# Side-chain replacements in a nanobody against a Papaver ubiquitin-like domain-containing protein

Target, a ubiquitin-like domain-containing protein from Papaver: MSGNPGEATEHAGFISLKIKSNDGIEVFFWTKRNIKLLKLMIAYCDRKELDINTIVFLMDGTAIKAEQTPDELQLEDGDEIDAFEQQI

Starting nanobody binder, numbered sequentially along the chain: QVQLVESGGGSVQAGGSLRLSCAASGQTSSIFVVGWFRQAPGKEREGVAALRVSNGSTYYADSVKGRFTVSLDNAKNTVYLQMNSLKPEDTALYYCAASSIGFADNLDAKDYEYWGQGTQVTVSA

Backbone model:
């Protein structure tokens, strides 16, 4: 039996985020609100076997920078991030 | 920035029990999930059990359900794998792994960021 696990309501600062690409596949993540989104971008690209240097991540049409955090962008549980190939 | 150290491996007869420990240090407050993986010679590494630190939920490979139990001791920053009713096919090098990011599938090794050195478990017939 587990010893003293965290409860489902424990306030650890994790939120769920969804990343969707133009292929219609959604990837769900749970992450801390204070980590750099670069970790999420790397994890997404590794899972999808993509080159991170070719992908732009958008929130409501605005590009997300790798050094930003969910707290800085005021992301909430369930928010959606769009991933697109860079076409400039 | 997270270090993981496994201990508790050894040799045991079939039907026996062992408890593995995974002590975490460093920035442990960022950990979402801790997982146990194993690799037998000539085989791919496979997920065994996982525990989501934030809510205590546990996940098990079908091959170990009912025999293995993963648990957390918050005071010691240590995750345990209690292995009961051991079988020769459980013989493997066992690894502790952790990630700051969670995915729906908790037993996929490629989703884990931090890895221990491994501890050998050998089960004799």
């Amino acid at each position: 039996m587990s010893g003293n696990p965290g409860e489902a309501t424990e306030h650890a600062g994790f939120i769920s985020l969804k990343i969707k690409s133009n292929d219609g596949i959604e990837v769900f993540f749970w992450t801390k609100r204070n980590i750099k989104l670069l970790k999420l971008m790397i994890a997404y690209c590794d899972r999808k076997e993509l080159d991170i240097n070719t992908i732009v991540f958008l929130m409501d049409g605005t590009a997300i920078k790798a050094e930003q955090t969910p707290d800085e962008l005021q992301l909430e549980d369930g928010d959606e991030i769009d991933a697109f190939e860079q076409q400039i | 920035q997270v270090q993981l150290v496994e201990s508790g491996g050894g040799s045991v007869q079939a039907g026996g029990s062992l408890r593995l420990s995974c002590a975490a240090s460093g920035q442990t407050s960022s950990i979402f999930v801790v997982g146990w993986f194993r690799q037998a010679p000539g085989k791919e590494r496979e997920g065994v059990a996982a525990l989501r630190v934030s809510n205590g939920s546990t996940y098990y490979a079908d091959s170990v359900k009912g025999r293995f139990t993963v648990s957390l001791d918050n005071a010691k920053n240590t995750v345990y794998l209690q292995m009961n009713s051991l079988k020769p096919e459980d013989t493997a090098l066992y690894y502790c792994a952790a990630s700051s990011i969670g995915f729906a599938d908790n037993l996929d090794a490629k989703d884990y960021e931090y890895w221990g050195q491994g501890t050998q478990v050998t089960v004799s017939a």

All structures and outcomes here are computed predictions, untested by experiment.

## Candidate 1

Gly102Leu + Phe103Trp + Lys110Glu, placed in the starting design, shifts predicted binding very unfavorably. In the starting binder's CDR3, Gly102 forms a backbone hydrogen bond with target Trp30, Phe103 rests against target Phe29, Ala43 and Arg47, and Lys110 grazes target Arg47. The candidate has no reliable pose. Added bulk may obstruct the backbone pairing, but the replacements cannot be judged separately.

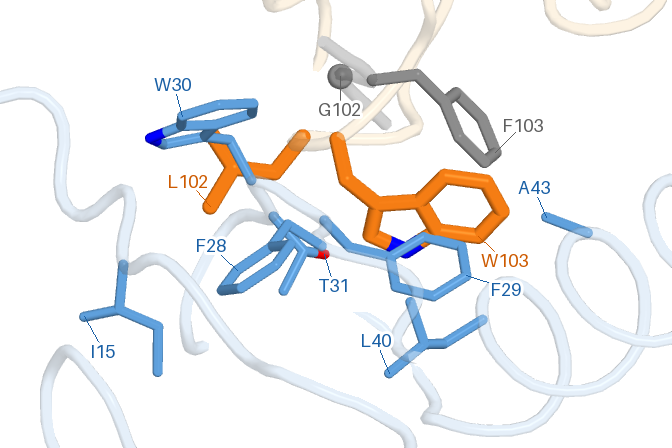
Phe103Trp and Gly102Leu, overlaid on the earlier pose near target Phe29, Trp30 and Ala43, with old side chains gray, new ones orange and target residues blue. Only one of the repeated predictions is pictured each time, with dashes for its possible hydrogen bonds; the text goes by what most predictions agree on, which may be fewer bonds.

## Candidate 2

Arg52Lys is predicted to loosen the binder's hold on the target. Both side chains at this CDR2 position are positively charged and only brush target Trp30, so the contacts do not explain the loss.

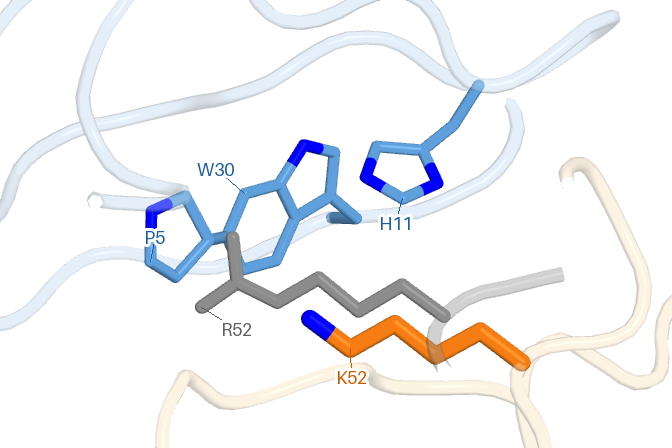
Arg52Lys with target Pro5, His11 and Trp30.

## Candidate 3

The predicted outcome of Ser100Trp + Ile101Ala + Phe103Trp is a loss of target engagement. Binder position 100 trades a hydrogen bond to target Lys39 for packing on target Ile35. Ala101 keeps target Phe29 and Lys39 but exchanges Leu40 for Thr31, while Trp103 spreads further, reaching target Ile19, Val27, Phe28 and Tyr44. The pose shifts, suggesting that broader contact can come at the expense of fit.

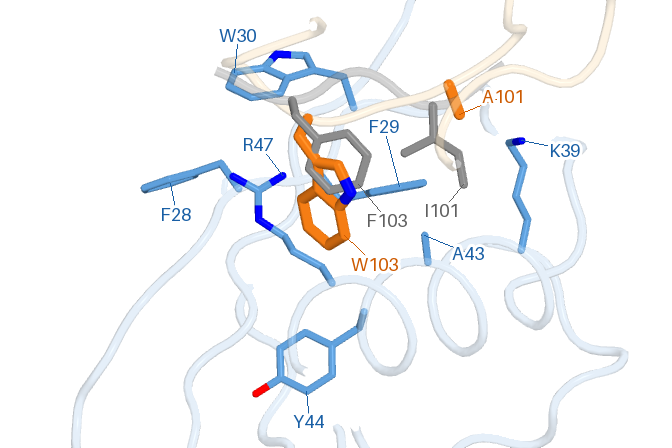
Phe103Trp and Ile101Ala with target Phe29, Lys39, Tyr44 and Arg47.

## Candidate 4

Introducing Phe32Leu + Arg52Leu + Asp111Ser is expected to lower binding. In CDR1, Leu32 keeps target Trp30 but loses target Phe14, and Leu52 makes no lasting contact. CDR3 position 111 exchanges its salt bridge with target Arg47 for a hydrogen bond. Binder Ile101 gains target Ala43 and binder Lys110 pairs with target Glu49, apparently without making up the difference.

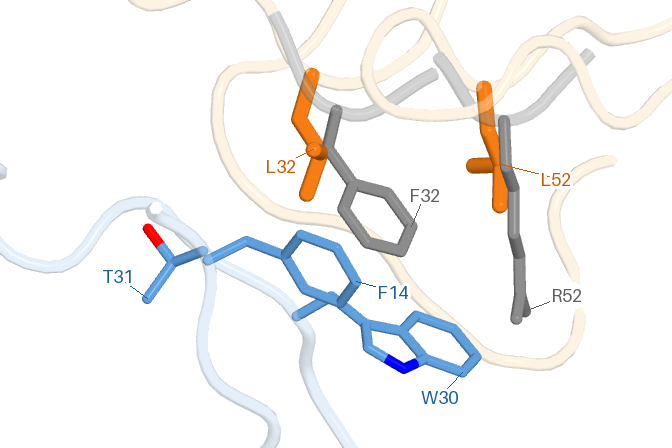
Phe32Leu and Arg52Leu with target Phe14, Trp30 and Thr31.

## Candidate 5

After Arg52Gln + Glu113Asp, the binder is predicted to hold the target far more loosely than the running best does. Binder Arg52 lightly touches target Trp30, and Glu113 in CDR3 forms a salt bridge with target Lys39. Gln removes a charge and Asp shortens an acidic side chain, but the candidate's pose is too uncertain to show which matters.

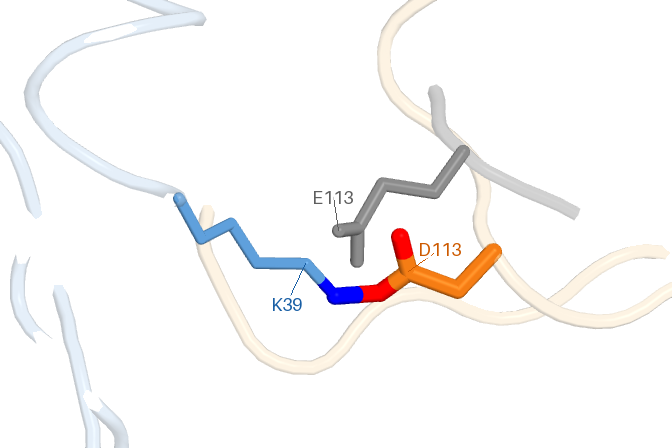
Glu113Asp with target Lys39.

## Candidate 6

Phe32Ala, placed in the running best, shifts predicted binding favorably and is carried forward. The binder gives up aromatic packing on target Phe14 and Trp30, and Ala32 instead makes a backbone hydrogen bond to Trp30. Binder Arg52 gains a hydrogen bond to target Ser16, the Ser100 backbone bonds to target Thr31, and Ile101 reaches target Ala43. The small side chain probably lets the loops settle closer to the target's strands.

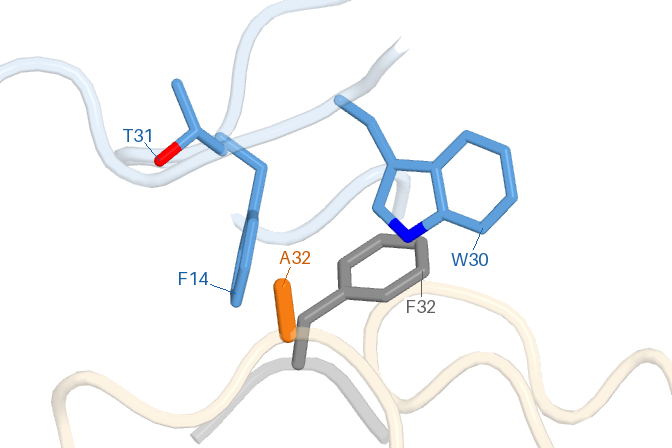
Phe32Ala with target Phe14, Trp30 and Thr31.

## Candidate 7

Ile31Ser leaves the predicted hold about the same and is not retained. Either side chain only skims target Phe14, so hydrophobic bulk at this CDR1 position seems to contribute little.

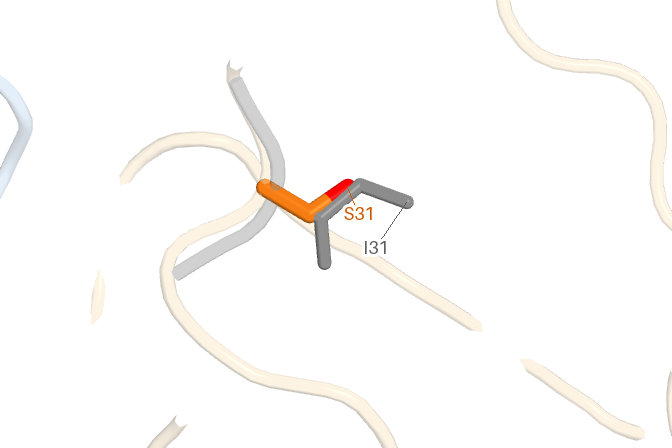
Ile31Ser, with no target residue close enough to be drawn.

## Candidate 8

The predicted outcome of Gly102Pro + Asn106His + Glu113Lys is a large loss of engagement, and the pose becomes unreliable. In the running best, binder Gly102 and Asn106 in CDR3 meet target Trp30 by backbone bonding and packing, respectively, and Glu113 pairs with target Lys39. Proline has no backbone NH to donate, and Lys113 would face a like charge. Either could contribute, though neither is isolated.

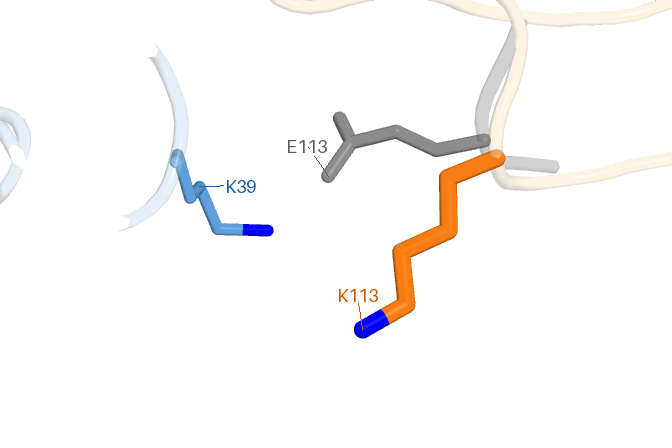
Glu113Lys, overlaid on the earlier pose beside target Lys39.

## Candidate 9

Introducing Arg52Leu + Asn106Trp is expected to lower binding sharply. Binder Arg52 now forms a salt bridge with target Glu10, bonds to target Ser16 and, like binder Asn106, lies against target Trp30. Leucine cannot make those polar contacts, and tryptophan may crowd the site. With no dependable pose for the candidate, both explanations are tentative.

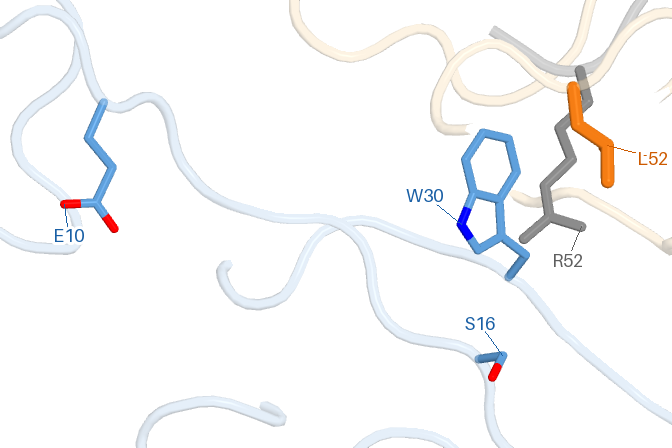
Arg52Leu with target Glu10, Ser16 and Trp30.

## Candidate 10

After Ser30Gly + Ser100Arg + Asp111Asn, the modelled binder holds on more loosely than the running best does. CDR1 position 30 still grazes target Lys32, and Arg100 preserves the backbone bond to target Thr31. Asn111 reduces the salt bridge with target Arg47 to a hydrogen bond, and binder Asn106 leaves target Trp30. Losing an acid while adding a base may suit this lysine- and arginine-bearing surface poorly.

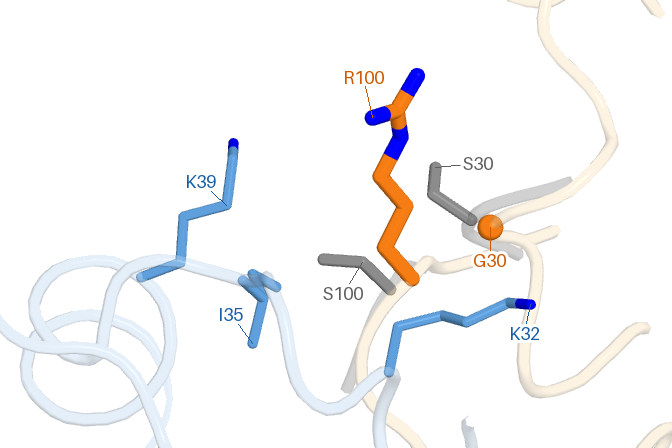
Ser100Arg and Ser30Gly with target Lys32, Ile35 and Lys39.

## Candidate 11

Ile31Asn + Ser54Pro shifts predicted binding favorably and joins the running best. Binder position 31 remains marginal to target Phe14. In CDR2, Pro54 keeps the packing on Phe14 but drops serine's hydrogen bond to target Glu10.

The pose shifts: binder Ala32 packs on target Trp30, the Val53 backbone bonds to it, and Ile101 reaches target Ile35. Binder Arg52 loses its bond to target Ser16, and Ile101 and Phe103 leave target Ala43. Proline may stiffen the loop usefully, although the gain belongs to the pair.

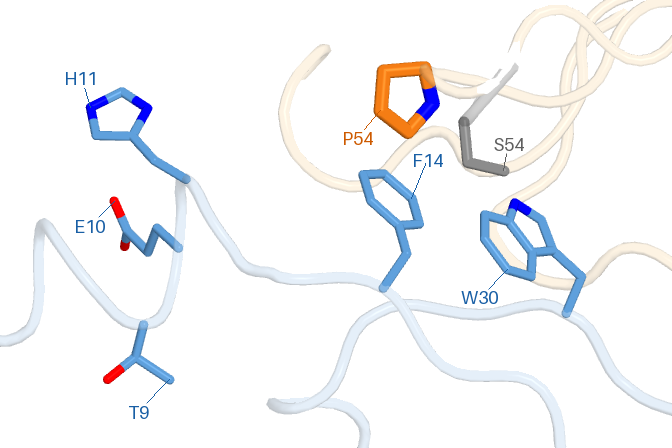
Ser54Pro with target Glu10, Phe14 and Trp30.

## Candidate 12

Asn106Ser makes the predicted hold far looser. Neither side chain touches the target consistently in this setting. Binder Ile101 and Phe103 even regain target Ala43, and binder Ala104 pairs its backbone with target Phe28. The contacts do not account for the drop.

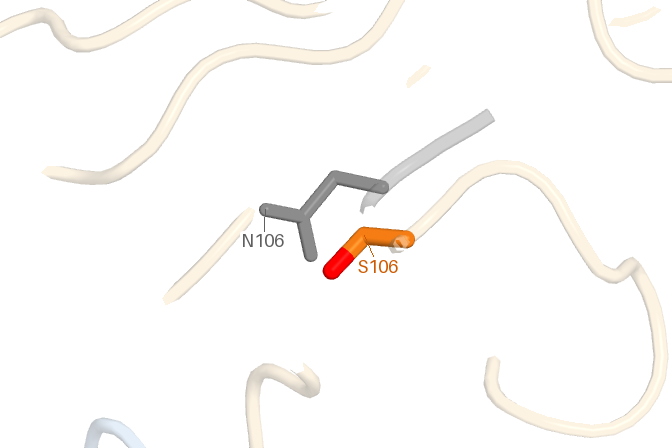
Asn106Ser, with no target residue near enough to appear.

## Candidate 13

For Ser30Asp + Asn31Ile + Phe103Ile, the predicted outcome is a loss of engagement. Binder Asp30 meets target Ile35 where serine grazed target Lys32, and position 31 still only brushes target Phe14. Ile103 keeps target Phe29 and Arg47 but loses Val27, perhaps filling this patch less well than a ring.

Binder Pro54 gains target Trp30, and Lys110 moves away from the like charge of target Arg47. However, binder Val53 loses its bond to target Trp30, and Ile101 leaves target Ile35.

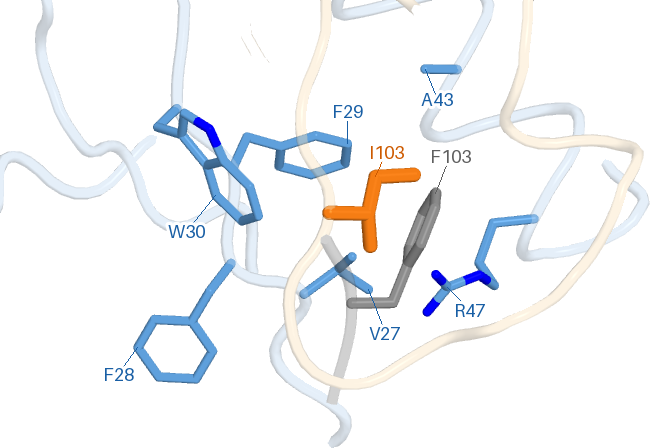
Phe103Ile with target Val27, Phe29 and Arg47.

## Candidate 14

Introducing Ala32Leu + Arg52Asn + Phe103Val is expected to lower binding greatly, and no trustworthy pose emerges. In the running best, binder Ala32 packs on target Phe14 and Trp30 and bonds to the latter, Arg52 lies against Trp30, and Phe103 covers target Val27, Phe29 and Arg47. Enlarging the first side chain while shrinking the other two may spoil the fit on both patches.

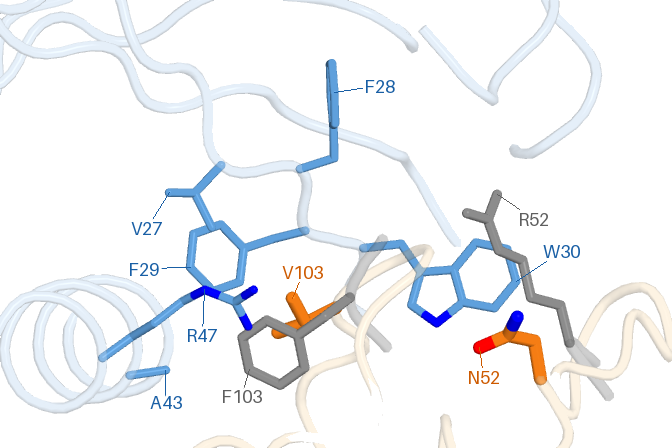
Phe103Val and Arg52Asn with target Val27, Phe29, Trp30 and Arg47.

## Candidate 15

After Ser30Tyr + Arg52Tyr + Asn106Ser, the binder is predicted to hold on more tightly than the running best does, and all three replacements are kept. Where serine only grazed target Lys32, Tyr30 packs on Lys32 and Asn34 and hydrogen bonds to Asn34. Tyr52 takes over arginine's packing on target Trp30, and Ser106, previously out of steady contact, brushes target Arg47.

Binder Pro54 gains target Trp30, and Ile101 and Phe103 regain target Ala43. Binder Ser29 and Ala32 lose their backbone bonds to target Lys32 and Trp30, respectively, and Val53 leaves target Phe14. Since Asn106Ser alone is strongly unfavorable in the prediction, the tyrosines probably offset or alter its effect, but their shares are unresolved.

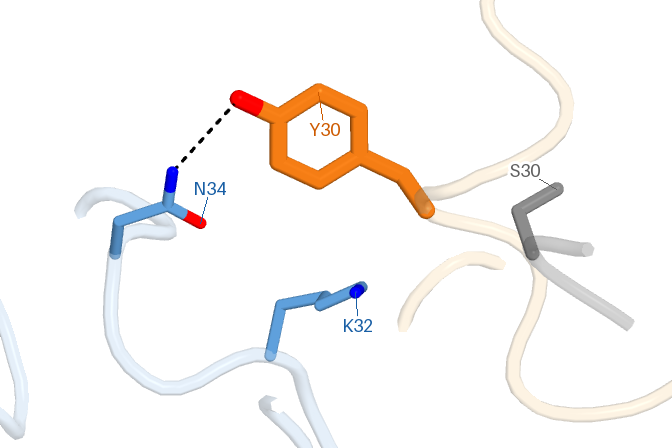
Ser30Tyr with target Lys32 and Asn34.

## Candidate 16

Tyr30Gln + Phe103Tyr + Glu113Asp shifts predicted binding very unfavorably. Binder Gln30 loses target Lys32 and Asn34 and only skims target Phe14 and Ile35. Tyr103 keeps target Phe29 and Arg47 but loses Val27 and Ala43, where a hydroxyl may be unwelcome.

Asp113 retains the salt bridge to target Lys39, and binder Ser100 gains a hydrogen bond to that lysine. Binder Tyr52 leaves target Trp30, while the backbone bonds from Ser100 to target Thr31 and from Ala104 to target Phe28 disappear, suggesting a widespread loss of fit.

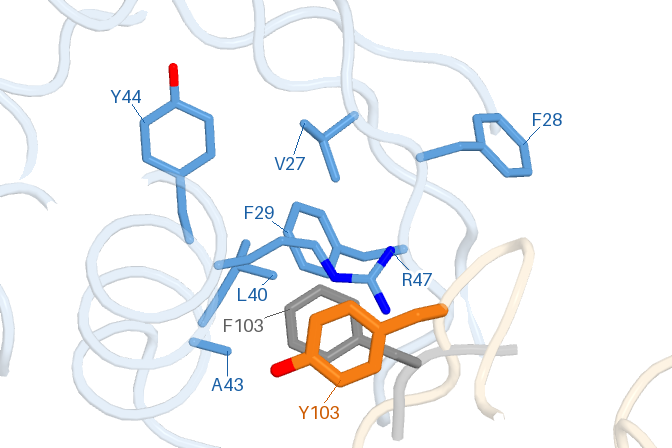
Phe103Tyr with target Val27, Phe29, Ala43 and Arg47.

## Candidate 17

With Ser100Ala + Lys110Arg, the predicted hold is neither appreciably tighter nor looser, and the running best stands. Binder Ala100 keeps the backbone bond to target Thr31, which needs no hydroxyl. Arg110 preserves the salt bridge with target Glu49, and also packs on target Arg47 and bonds to its backbone, without evident net benefit.

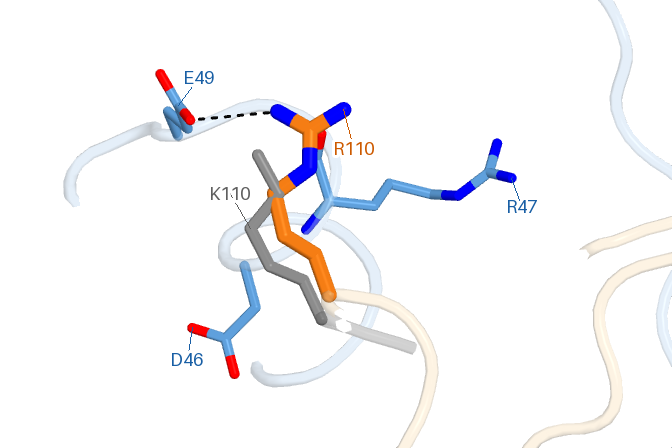
Lys110Arg with target Asp46, Arg47 and Glu49.

## Candidate 18

The predicted outcome of Pro54Val + Ser100Asn is essentially no change in engagement, and neither replacement is kept. Binder Val54 covers target Phe14 and Trp30 as proline does. Asn100 keeps the backbone bond to target Thr31, adds packing on target Ile35 and Lys39, and hydrogen bonds to Lys39. Binder Val53 regains target Phe14, while Ala32 and Asn55 leave target Trp30, so gains and losses may cancel.

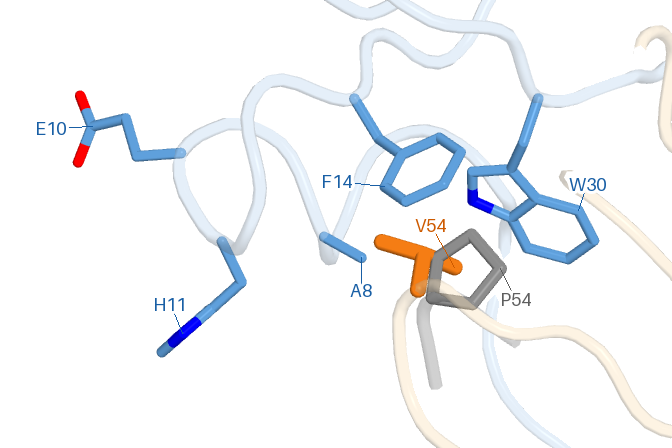
Pro54Val with target Glu10, Phe14 and Trp30.

## Final design and target preferences

The best design overall is candidate 15, carrying Ser30Tyr + Ile31Asn + Phe32Ala + Arg52Tyr + Ser54Pro + Asn106Ser. Its interface is modelled with confidence, and it is predicted to bind far better than the starting design.

Final sequence: QVQLVESGGGSVQAGGSLRLSCAASGQTSYNAVVGWFRQAPGKEREGVAALYVPNGSTYYADSVKGRFTVSLDNAKNTVYLQMNSLKPEDTALYYCAASSIGFADSLDAKDYEYWGQGTQVTVSA

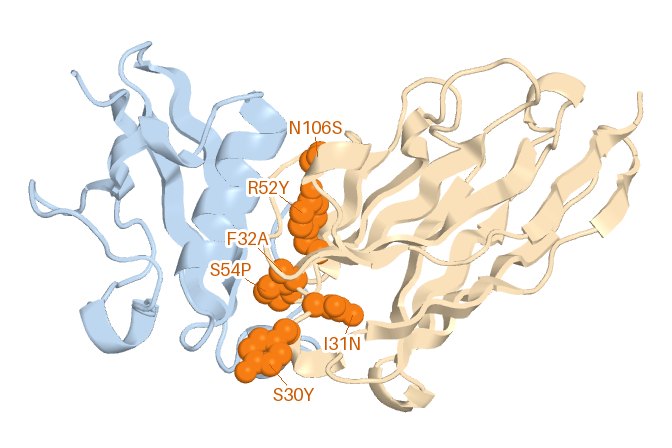
The whole final complex, with the target pale blue, the binder pale orange and side chains that differ from the start as orange spheres.

The predictions favor a binder whose CDR3 backbone lies along a target strand, with Ser100, Gly102 and Ala104 bonding to target Thr31, Trp30 and Phe28, respectively. Beside these, binder Ile101 and Phe103 cover the hydrophobic patch around target Phe29 and Ala43. Charges are complementary: binder Glu113, Asp111 and Lys110 pair with target Lys39, Arg47 and Glu49, respectively.

Against target Phe14 and Trp30, the favored binder has a small residue at 32 and a compact nonpolar one at 54, with Tyr52 on Trp30. Binder Tyr30 extends the interface to target Lys32 and Asn34. Position 31 appears permissive, position 100 accepts Ser, Ala or Asn, and position 110 accepts Lys or Arg.

The predictions argue against bulk at binder position 32 and against Arg52Lys or Asn106Ser made alone. Every candidate that replaces binder Ile101, Gly102, Phe103, Asp111 or Glu113 also fares worse, though always alongside other replacements, so these residues are best preserved even if their individual importance is unproven.